# Substitutions in a minibinder against a Flavobacterium DUF3037 protein

A cysteine near the end of the chain, set among histidines and a phenylalanine on one helix, marks the site studied here. The target is a DUF3037 domain-containing protein from Flavobacterium, and the site also includes a mostly hydrophobic stretch flanked by glutamates.

Target sequence: MESKAVTQERITFREVYIFDMEILQNIFIQNMHEKAEDKMLFGIPFLLCKKDNNINAFASLILNQSNEIEFKIYDDGSLTNENITAFNDYIKKFLKKKRSANFYNAAQLKQSTEHFVHCLSF

Starting 90-residue minibinder: MKKKYIIFRYDAEKKELSSITLKNKTEEEMKEIVKNAVENKLTLEELKKIFGEDAELEPEAKRQPNLAAPHEGMIGSPGNILILPEEEEE

Backbone model:
């Protein structure tokens, strides 16, 4: 059996918990530069992606300019396009299940985000 | 109609999480309790004094809030996560 010449890095996905926030805030700032001053763009994180035991990306619920709910991936630039595609596919499957009102009620997401970012240290 | 609710308080600088579980509450009662707690800057210990036997305080929370939890209604529903900001004294 021929051994592969290319080493595949292990990526894993999981839900986000409150103690993840410092790492996610750093990724957000690295990704958004000056736009990171708008803390509402941080959103409500719900999934993250790990590579080699490091958290390298997360998905967050945000409100777009039309006040519609969408998700946005923030990454630290270390993931391949294949890794990002896999995370995106995982997120889409995750979103097909019934979720909290933060996922479908824009007014609630706005309020939840305001309360949440207020209690974080940026 | 009457349920249990958990209020979490996260201190981002110290990375400390505490919680208080309030039982036998309606959604309307919880909205008012949270509003009063925020407006009056109540600690979880003060909430424990107010609610006595209906409250279980955990100075070091056993669970972490998961904002993607699948069973959510409005703020204050069981399993919902409320994060009270830590405010500086004026």
């Amino acid at each position: 059996m021929e051994s592969k010449a290319v080493t595949q890095e292990r990526i894993t996905f999981r839900e986000v918990y409150i103690f993840d926030m410092e790492i996610l805030q750093n990724i957000f700032i690295q990704n958004m530069h000056e736009k990171a001053e708008d803390k509402m763009l941080f959103g409500i994180p719900f999934l993250l992606c790990k590579k080699d035991n490091n958290i390298n990306a997360f998905a967050s619920l945000i409100l777009n300019q039309s006040n519609e709910i969408e998700f946005k991936i923030y990454d630290d630039g270390s993931l391949t396009n294949e890794n990002i595609t896999a995370f995106n596919d995982y997120i889409k499957k995750f979103l097909k299940k019934k979720r909290s009102a933060n996922f479908y009620n824009a007014a609630q997401l706005k309020q939840s985000t305001e309360h949440f970012v207020h209690c974080l240290s940026f | 109609m009457k349920k249990k609710y958990i209020i979490f308080r996260y201190d981002a600088e110290k990375k400390e999480l505490s919680s208080i579980t309030l039982k036998n509450k309606t959604e309307e009662e919880m909205k008012e309790i949270v509003k009063n707690a925020v407006e009056n800057k109540l600690t979880l210990e003060e909430l424990k004094k107010i609610f006595g036997e209906d409250a279980e305080l955990e100075p070091e929370a056993k669970r972490q809030p998961n904002l993607a939890a699948p069973h959510e209604g409005m703020i204050g529903s069981p399993g919902n996560i409320l994060i009270l900001p830590e405010e500086e004294e004026e």

All structures and outcomes here are computed predictions, not measurements. Substitutions are in the binder, and each mutant is built from and compared with the current lead, initially the starting design.

1. The first mutant changes K to N at position 15, L to W at position 17 and Q to W at position 64. Binder K15 forms a salt bridge with target E22, while binder L17 and Q64 rest against target I18 and F19, the glutamine also hydrogen bonding to their backbone. The combination is predicted to be strongly damaging, and no reliable pose emerges. Two tryptophans may be too bulky for this patch.

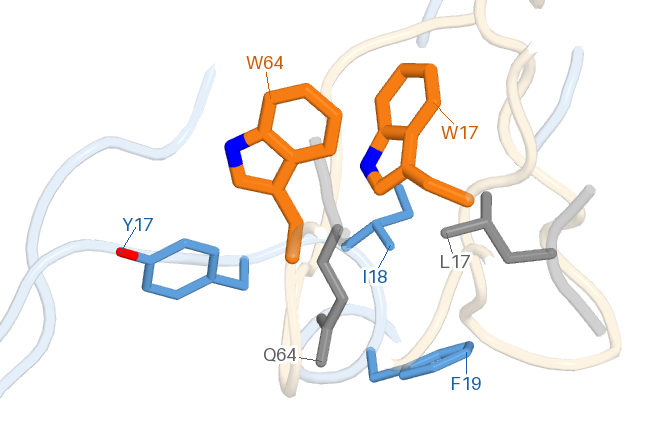
Q to W at position 64 and L to W at position 17 are laid onto the earlier pose, with old side chains gray, new ones orange and target Y17, I18 and F19 blue. Each close-up shows one of several predicted models, with close polar atoms joined by dashes; the discussion ignores those that don't recur across predictions.

2. This mutant changes A to V at position 12, I to T at position 81 and P to V at position 85. Binder A12 touches target L120, binder P85 touches target C119, and the isoleucine has no stable partner. The set is predicted to be strongly advantageous and becomes the current lead. Binder V12 now meets target C119, the threonine only grazes it, and position 85 loses contact. The unchanged binder L82 settles against target F116 and C119, so the benefit may be partly indirect.

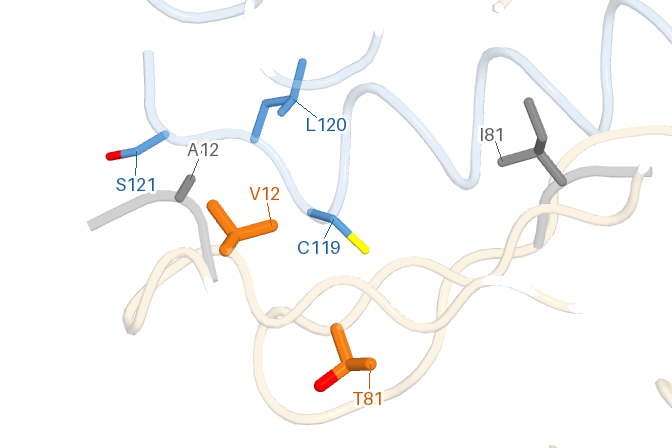
A to V at position 12 and I to T at position 81 appear with target C119, L120 and S121.

3. The substitutions are L to F at position 17, A to I at position 69 and G to Y at position 76. The leucine contacts target F19, the alanine grazes target S100, and the glycine skims target H115 and C119. Together they are predicted to be strongly damaging. Binder F17 reaches both target I18 and F19, but the salt bridge to target E22 and the backbone bond from binder P65 disappear, suggesting that added bulk displaces neighbouring contacts.

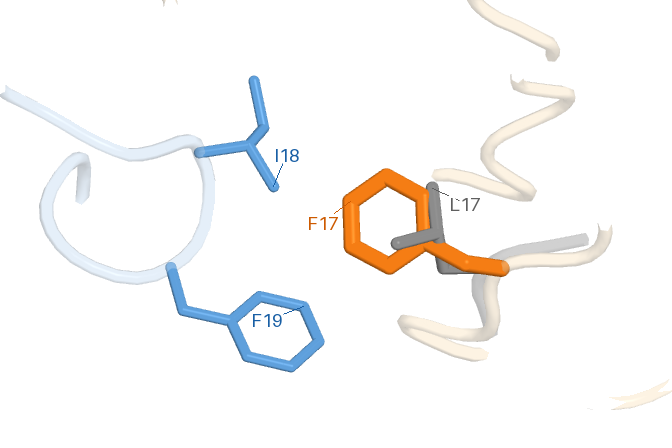
L to F at position 17 is shown with target I18 and F19.

4. Adjacent loop residues change: Q to V at position 64, P to M at position 65 and N to Q at position 66. The originals hydrogen bond to target F19, I18 and E15, respectively. The predicted effect is strongly damaging. The pose shifts, bringing the valine to target E15 and Y17, the methionine to target V16, I44 and F116, and the new glutamine to target F103. The loop appears to slip out of register.

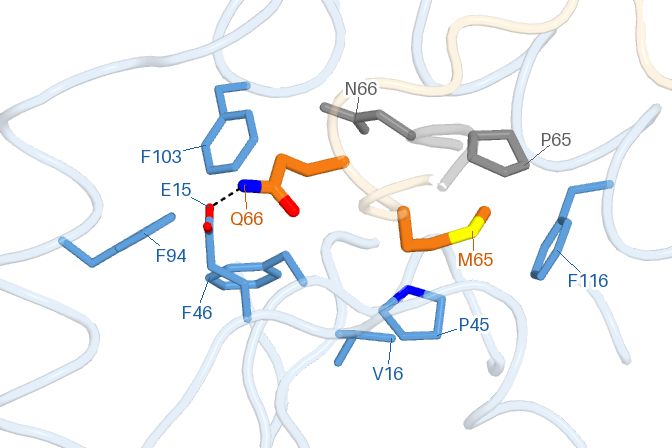
N to Q at position 66 and P to M at position 65 appear near target E15, V16, F103 and F116, with the old binder laid onto the new pose.

5. Next come Y to S at position 10, P to I at position 65 and M to S at position 74. The tyrosine covers target I18 and F19, the proline meets target I18, and the methionine lies against target I44 and F116. This mutant is predicted to be strongly damaging and cannot be placed with confidence. The small, polar serines probably remove useful hydrophobic surface.

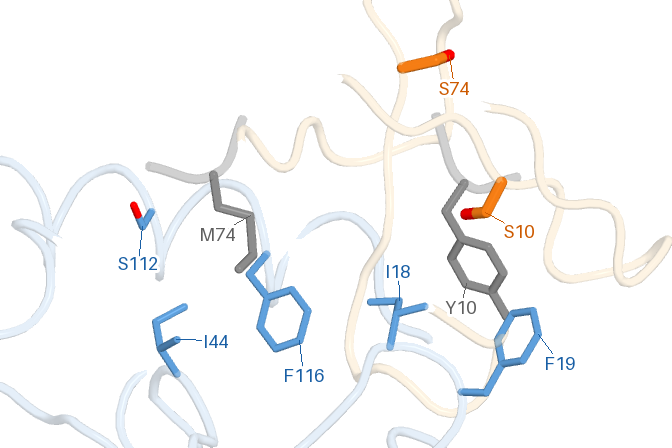
M to S at position 74 and Y to S at position 10 are laid onto the earlier pose beside target I18, F19, I44 and F116.

6. This mutant combines Y to Q at position 10, M to V at position 74 and N to D at position 80. The tyrosine and methionine hold the hydrophobic contacts just described, and the asparagine brushes target C119. The result is predicted to be strongly damaging. The glutamine keeps only target F19, the valine keeps only target F116, and the aspartate has no lasting contact. Thinner packing is a plausible cause.

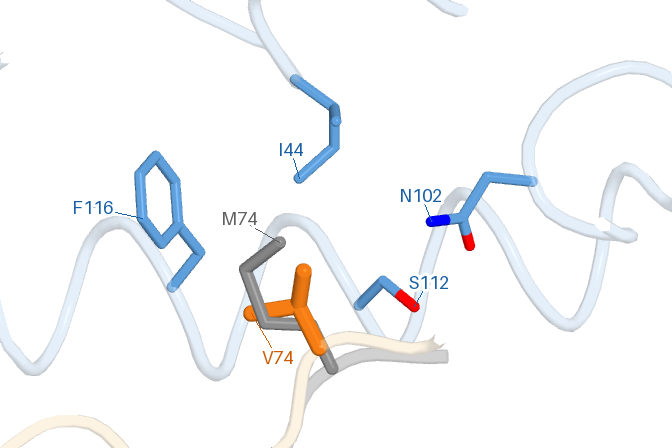
M to V at position 74 is shown with target I44, N102, S112 and F116.

7. Q to T at position 64 accompanies I to Y at position 75. The glutamine spans target Y17, I18 and F19 and bonds to the backbone of the last, while the isoleucine grazes target H115. The pair is predicted to be damaging. The tyrosine leans on target H115, and the threonine preserves the packing but loses the hydrogen bond, perhaps because it is too short.

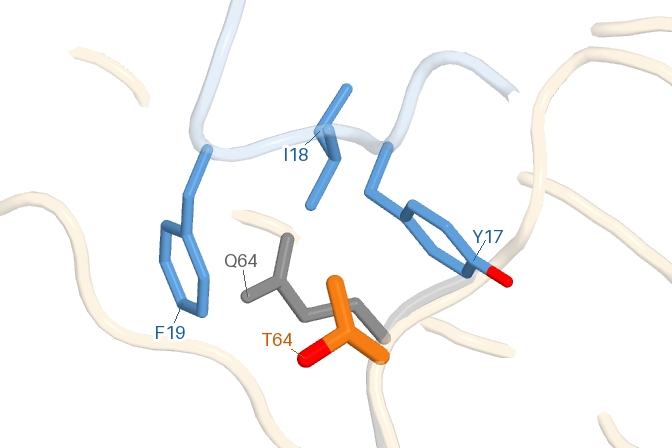
Q to T at position 64 appears with target Y17, I18 and F19.

8. The changes are P to M at position 65, A to T at position 69 and G to S at position 76. The proline packs and pairs backbones with target I18, while the others lightly touch target S100, H115 and C119. This set is predicted to be damaging. Methionine keeps the proline's contacts, but binder Q64 leaves target I18 and binder A68 leaves target F94. Proline's rigidity may help shape the loop.

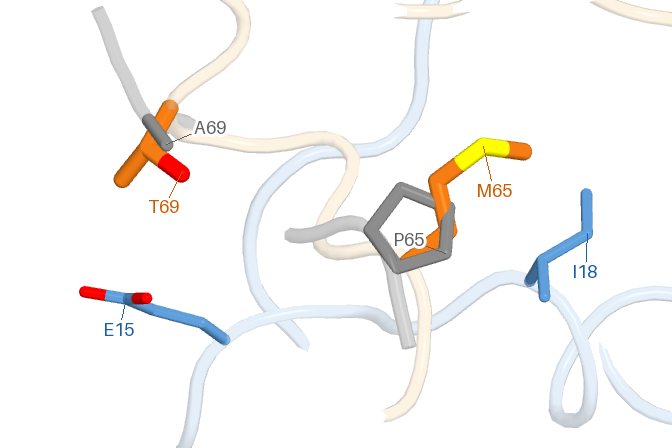
P to M at position 65 and A to T at position 69 appear with target E15 and I18.

9. This mutant carries L to E at position 17, E to N at position 72 and M to V at position 74. The leucine contacts target F19, the glutamate grazes target Q108, and the methionine meets target I44 and F116. The substitutions are predicted to be strongly damaging. Binder E17 only brushes target I18, and binder V74 makes just a backbone bond to target S112. Lost hydrophobic contact and a broken salt bridge to target E22 probably contribute.

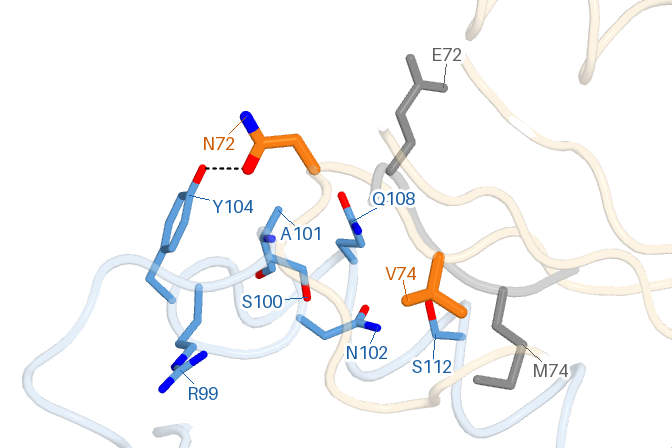
M to V at position 74 and E to N at position 72 appear near target S100, N102, Q108 and S112.

10. H to Y at position 71 is paired with E to S at position 72, where the old residues skim target S100 and Q108, respectively. The pair is predicted to be tolerated, with essentially no change, and is not carried forward. The tyrosine still only grazes target S100, to which the serine adds a backbone bond. These side chains seem peripheral.

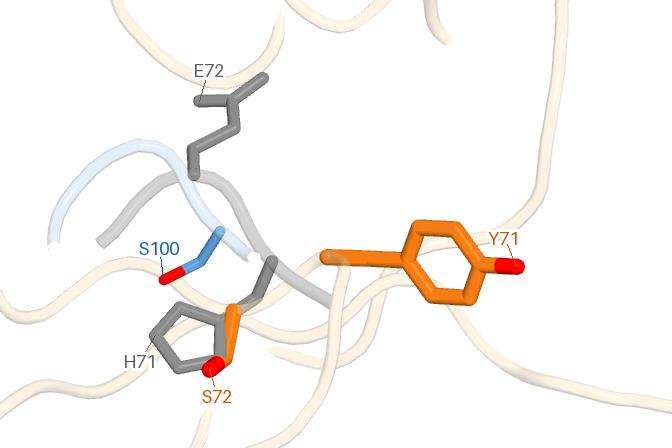
E to S at position 72 and H to Y at position 71 appear beside target S100, with the old binder laid onto the new pose.

11. The substitutions are L to V at position 67 and A to K at position 68. The leucine pairs backbones with target V16 and nestles among target M21, P45 and F116; the alanine touches target E15, F46 and F94. The predicted effect is damaging. Valine trades target P45 for Y17 and I18, and lysine adds backbone bonds and a salt bridge to target E15. These richer contacts do not explain the result.

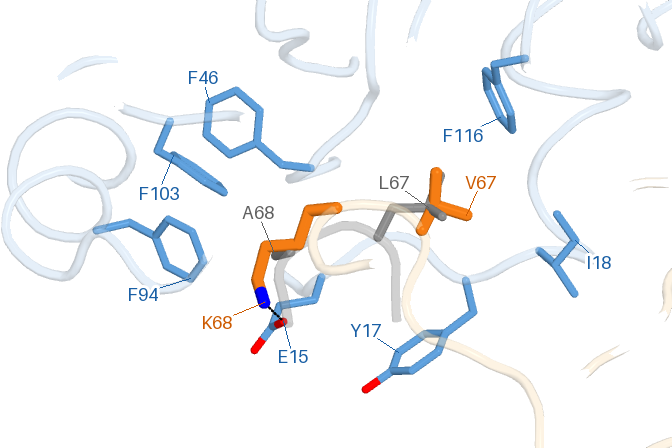
A to K at position 68 and L to V at position 67 appear near target E15, I18, F46 and F116.

12. Here the changes are A to L at position 68, E to M at position 72 and G to I at position 76. The alanine sits against target E15, F46 and F94, while the others graze target Q108, H115 and C119. The mutant is predicted to be strongly damaging. Leucine reaches target I44, F46, L61 and F103, and isoleucine meets target H115, H118 and C119. However, binder L67 loses its backbone bond to target V16, suggesting that bulk pries the loop away.

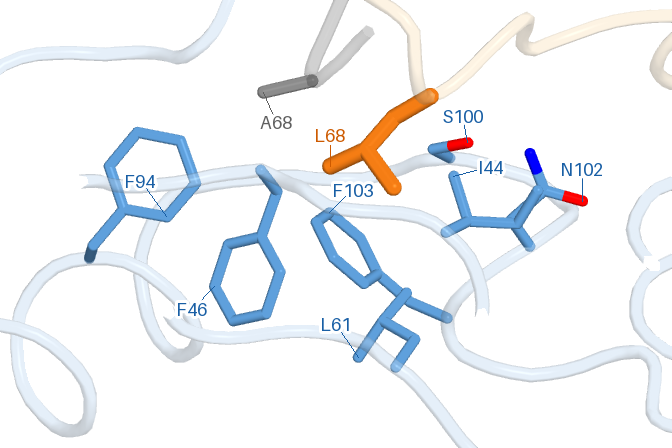
A to L at position 68 is shown near target I44, F46, L61 and F103.

13. This mutant joins Q to Y at position 64, E to Q at position 72 and M to K at position 74. The original glutamine bonds to the target F19 backbone, the glutamate brushes target Q108, and the methionine covers target I44 and F116. The combination is predicted to be strongly damaging. The pose shifts, the bonds to the target I18 and F19 backbone vanish, and lysine moves to target C119. Its charge probably suits methionine's hydrophobic site poorly.

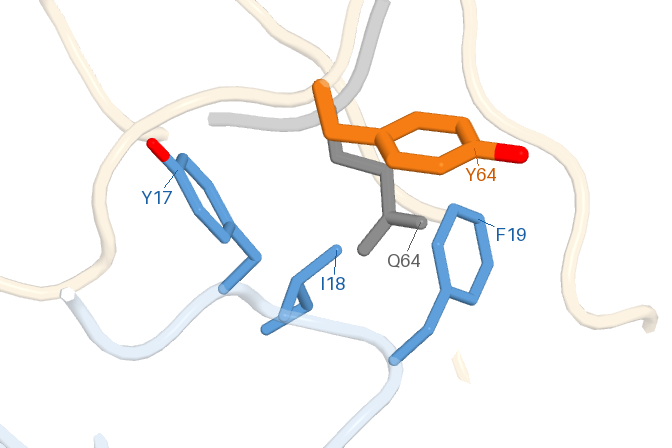
Q to Y at position 64 appears with target Y17, I18 and F19.

14. Next are K to I at position 15, P to L at position 65 and L to A at position 67. The lysine pairs with target E22, while the proline and leucine pack and form backbone bonds with target I18 and V16, respectively. These changes are predicted to be strongly damaging. The binder docks differently, with isoleucine against target I44 and N102 and alanine disengaged, probably because the original pose loses its anchors.

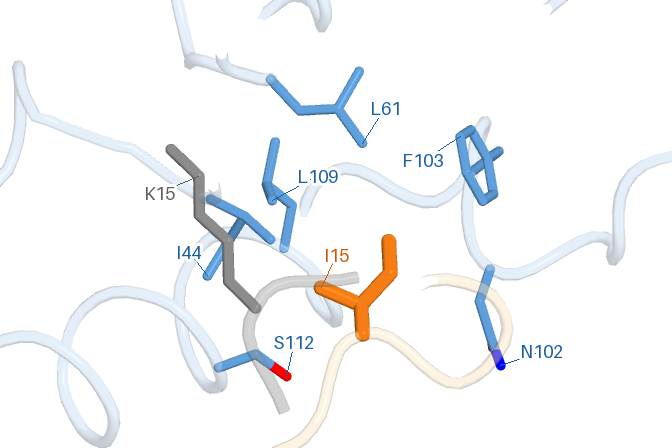
K to I at position 15 appears near target I44, N102 and F103, with the old binder laid onto the new pose.

15. Y to R at position 10 accompanies L to Y at position 67. The old tyrosine covers target I18 and F19, and the leucine sits among target V16, M21, P45 and F116. The pair is predicted to be strongly damaging, leaving no dependable pose. Charge on a hydrophobic patch or a ring crowding the leucine's pocket could be responsible.

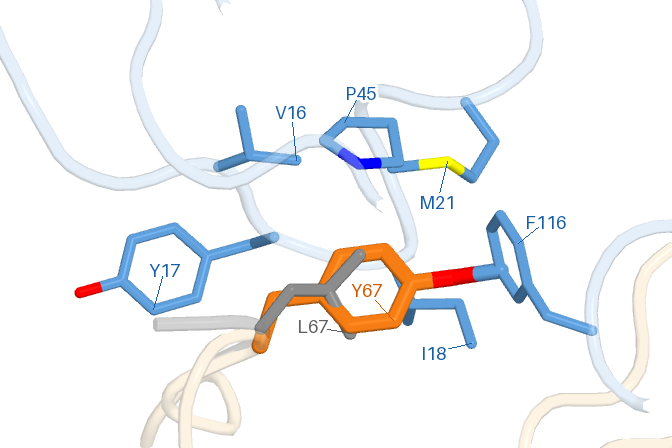
L to Y at position 67 is shown near target V16, M21, P45 and F116.

16. This mutant changes T to S at position 43 and N to K at position 66. The threonine has no stable target contact; the asparagine lies against target E15 and Y17 and hydrogen bonds to the glutamate. Predicted to be advantageous, the pair enters the current lead. Lysine keeps the packing and forms a salt bridge with target E15, and binder L17 and L67 gain contact with target I18. As the serine stays off the interface, charge pairing is the likelier cause, though neither substitution is tested alone.

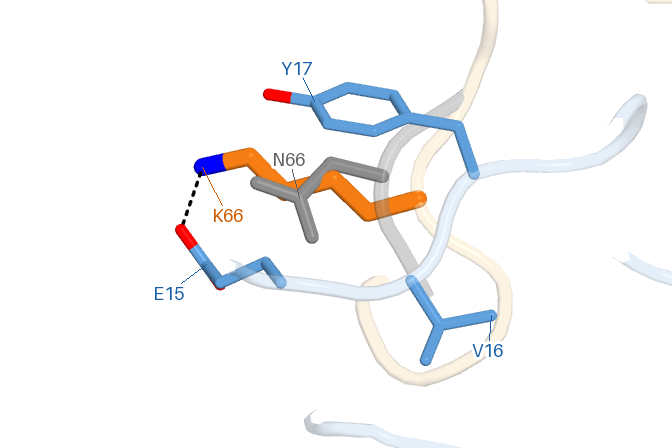
N to K at position 66 appears with target E15, V16 and Y17.

17. L to Y at position 17 comes with E to H at position 72. The leucine contacts target I18 and F19, and the glutamate skims target Q108. The result is predicted to be strongly damaging. Tyrosine retains only target F19, histidine finds no stable partner, and binder Q64 loses target I18. A ring may fit this patch less well than leucine does.

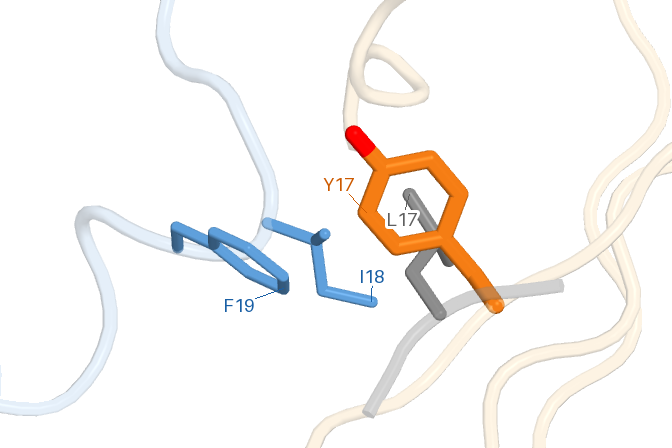
L to Y at position 17 is shown with target I18 and F19.

18. The substitutions are A to S at position 69, S to N at position 77 and L to K at position 82. The alanine grazes target S100 and N102, the old serine bonds to target H115 and touches H118, and the leucine contacts target M21, H115, F116 and C119. The set is predicted to be damaging. Asparagine loses target H118 and lysine keeps only target F116, suggesting that this surface prefers a nonpolar residue at position 82.

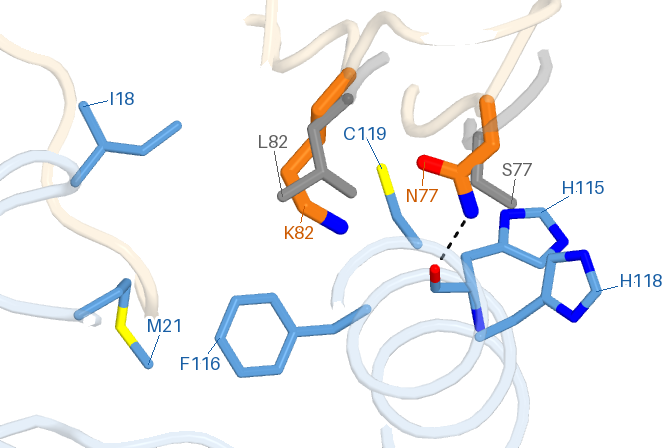
L to K at position 82 and S to N at position 77 appear near target M21, H115, F116, H118 and C119.

19. A to E at position 68 is paired with E to W at position 72. The alanine touches target F46 and F103 and bonds through its backbone to target S100 and N102; the old glutamate brushes target Q108. The predicted effect is damaging. Binder E68 keeps those contacts and adds a bond to target S100, but lies close to target E15, where repulsion may outweigh the gain. Tryptophan makes only glancing contact.

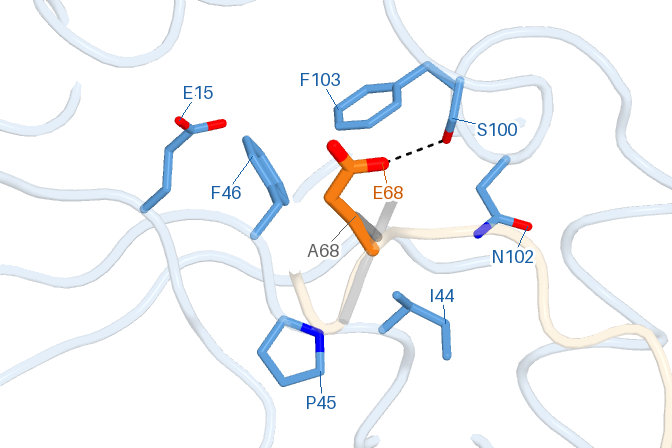
A to E at position 68 is shown near target E15, F46, S100 and F103.

The best design overall is mutant 16, which has a confidently modelled interface and is predicted to improve greatly on the start. It carries A to V at position 12, T to S at position 43, N to K at position 66, I to T at position 81 and P to V at position 85.

Final sequence: MKKKYIIFRYDVEKKELSSITLKNKTEEEMKEIVKNAVENKLSLEELKKIFGEDAELEPEAKRQPKLAAPHEGMIGSPGNTLILVEEEEE

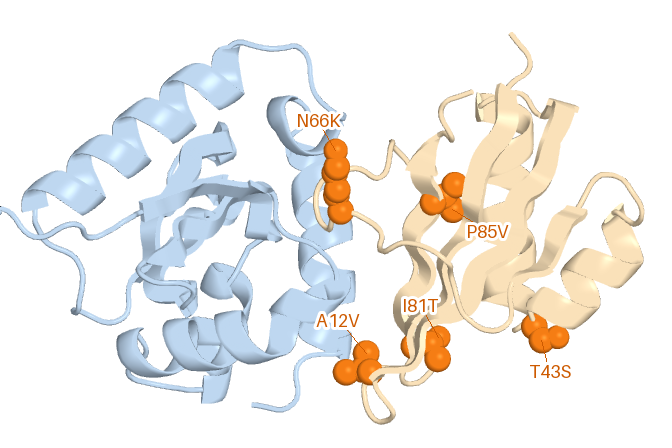
The final complex shows the target in pale blue and the binder in pale orange, with side chains that differ from the start as orange spheres.

Because substitutions always come in groups, the preferences of single positions are inferred. The predictions favor a binder loop that follows target E15 through F19 closely. In the binder, Q64 supplies an amide for the target backbone, P65 rigidity and backbone pairing, K66 a positive charge for target E15, L67 an aliphatic anchor, and A68 a small side chain beside target F46 and F103.

Around that loop, they favor binder Y10 and L17 over target I18 and F19, and binder K15 opposite target E22. The helix bearing target H115, F116 and C119 suits nonpolar binder residues such as V12, I75, L82 and L84, with a small hydrogen-bonding serine at position 77. The predictions disfavor bulk or charge at position 68, rings at positions 17, 64 and 67, replacement of binder M74 or G76, and strongly polar side chains at positions 10, 17 and 82. Above all, they favor preserving the loop's backbone pairing and close hydrophobic fit over adding contacts with larger side chains.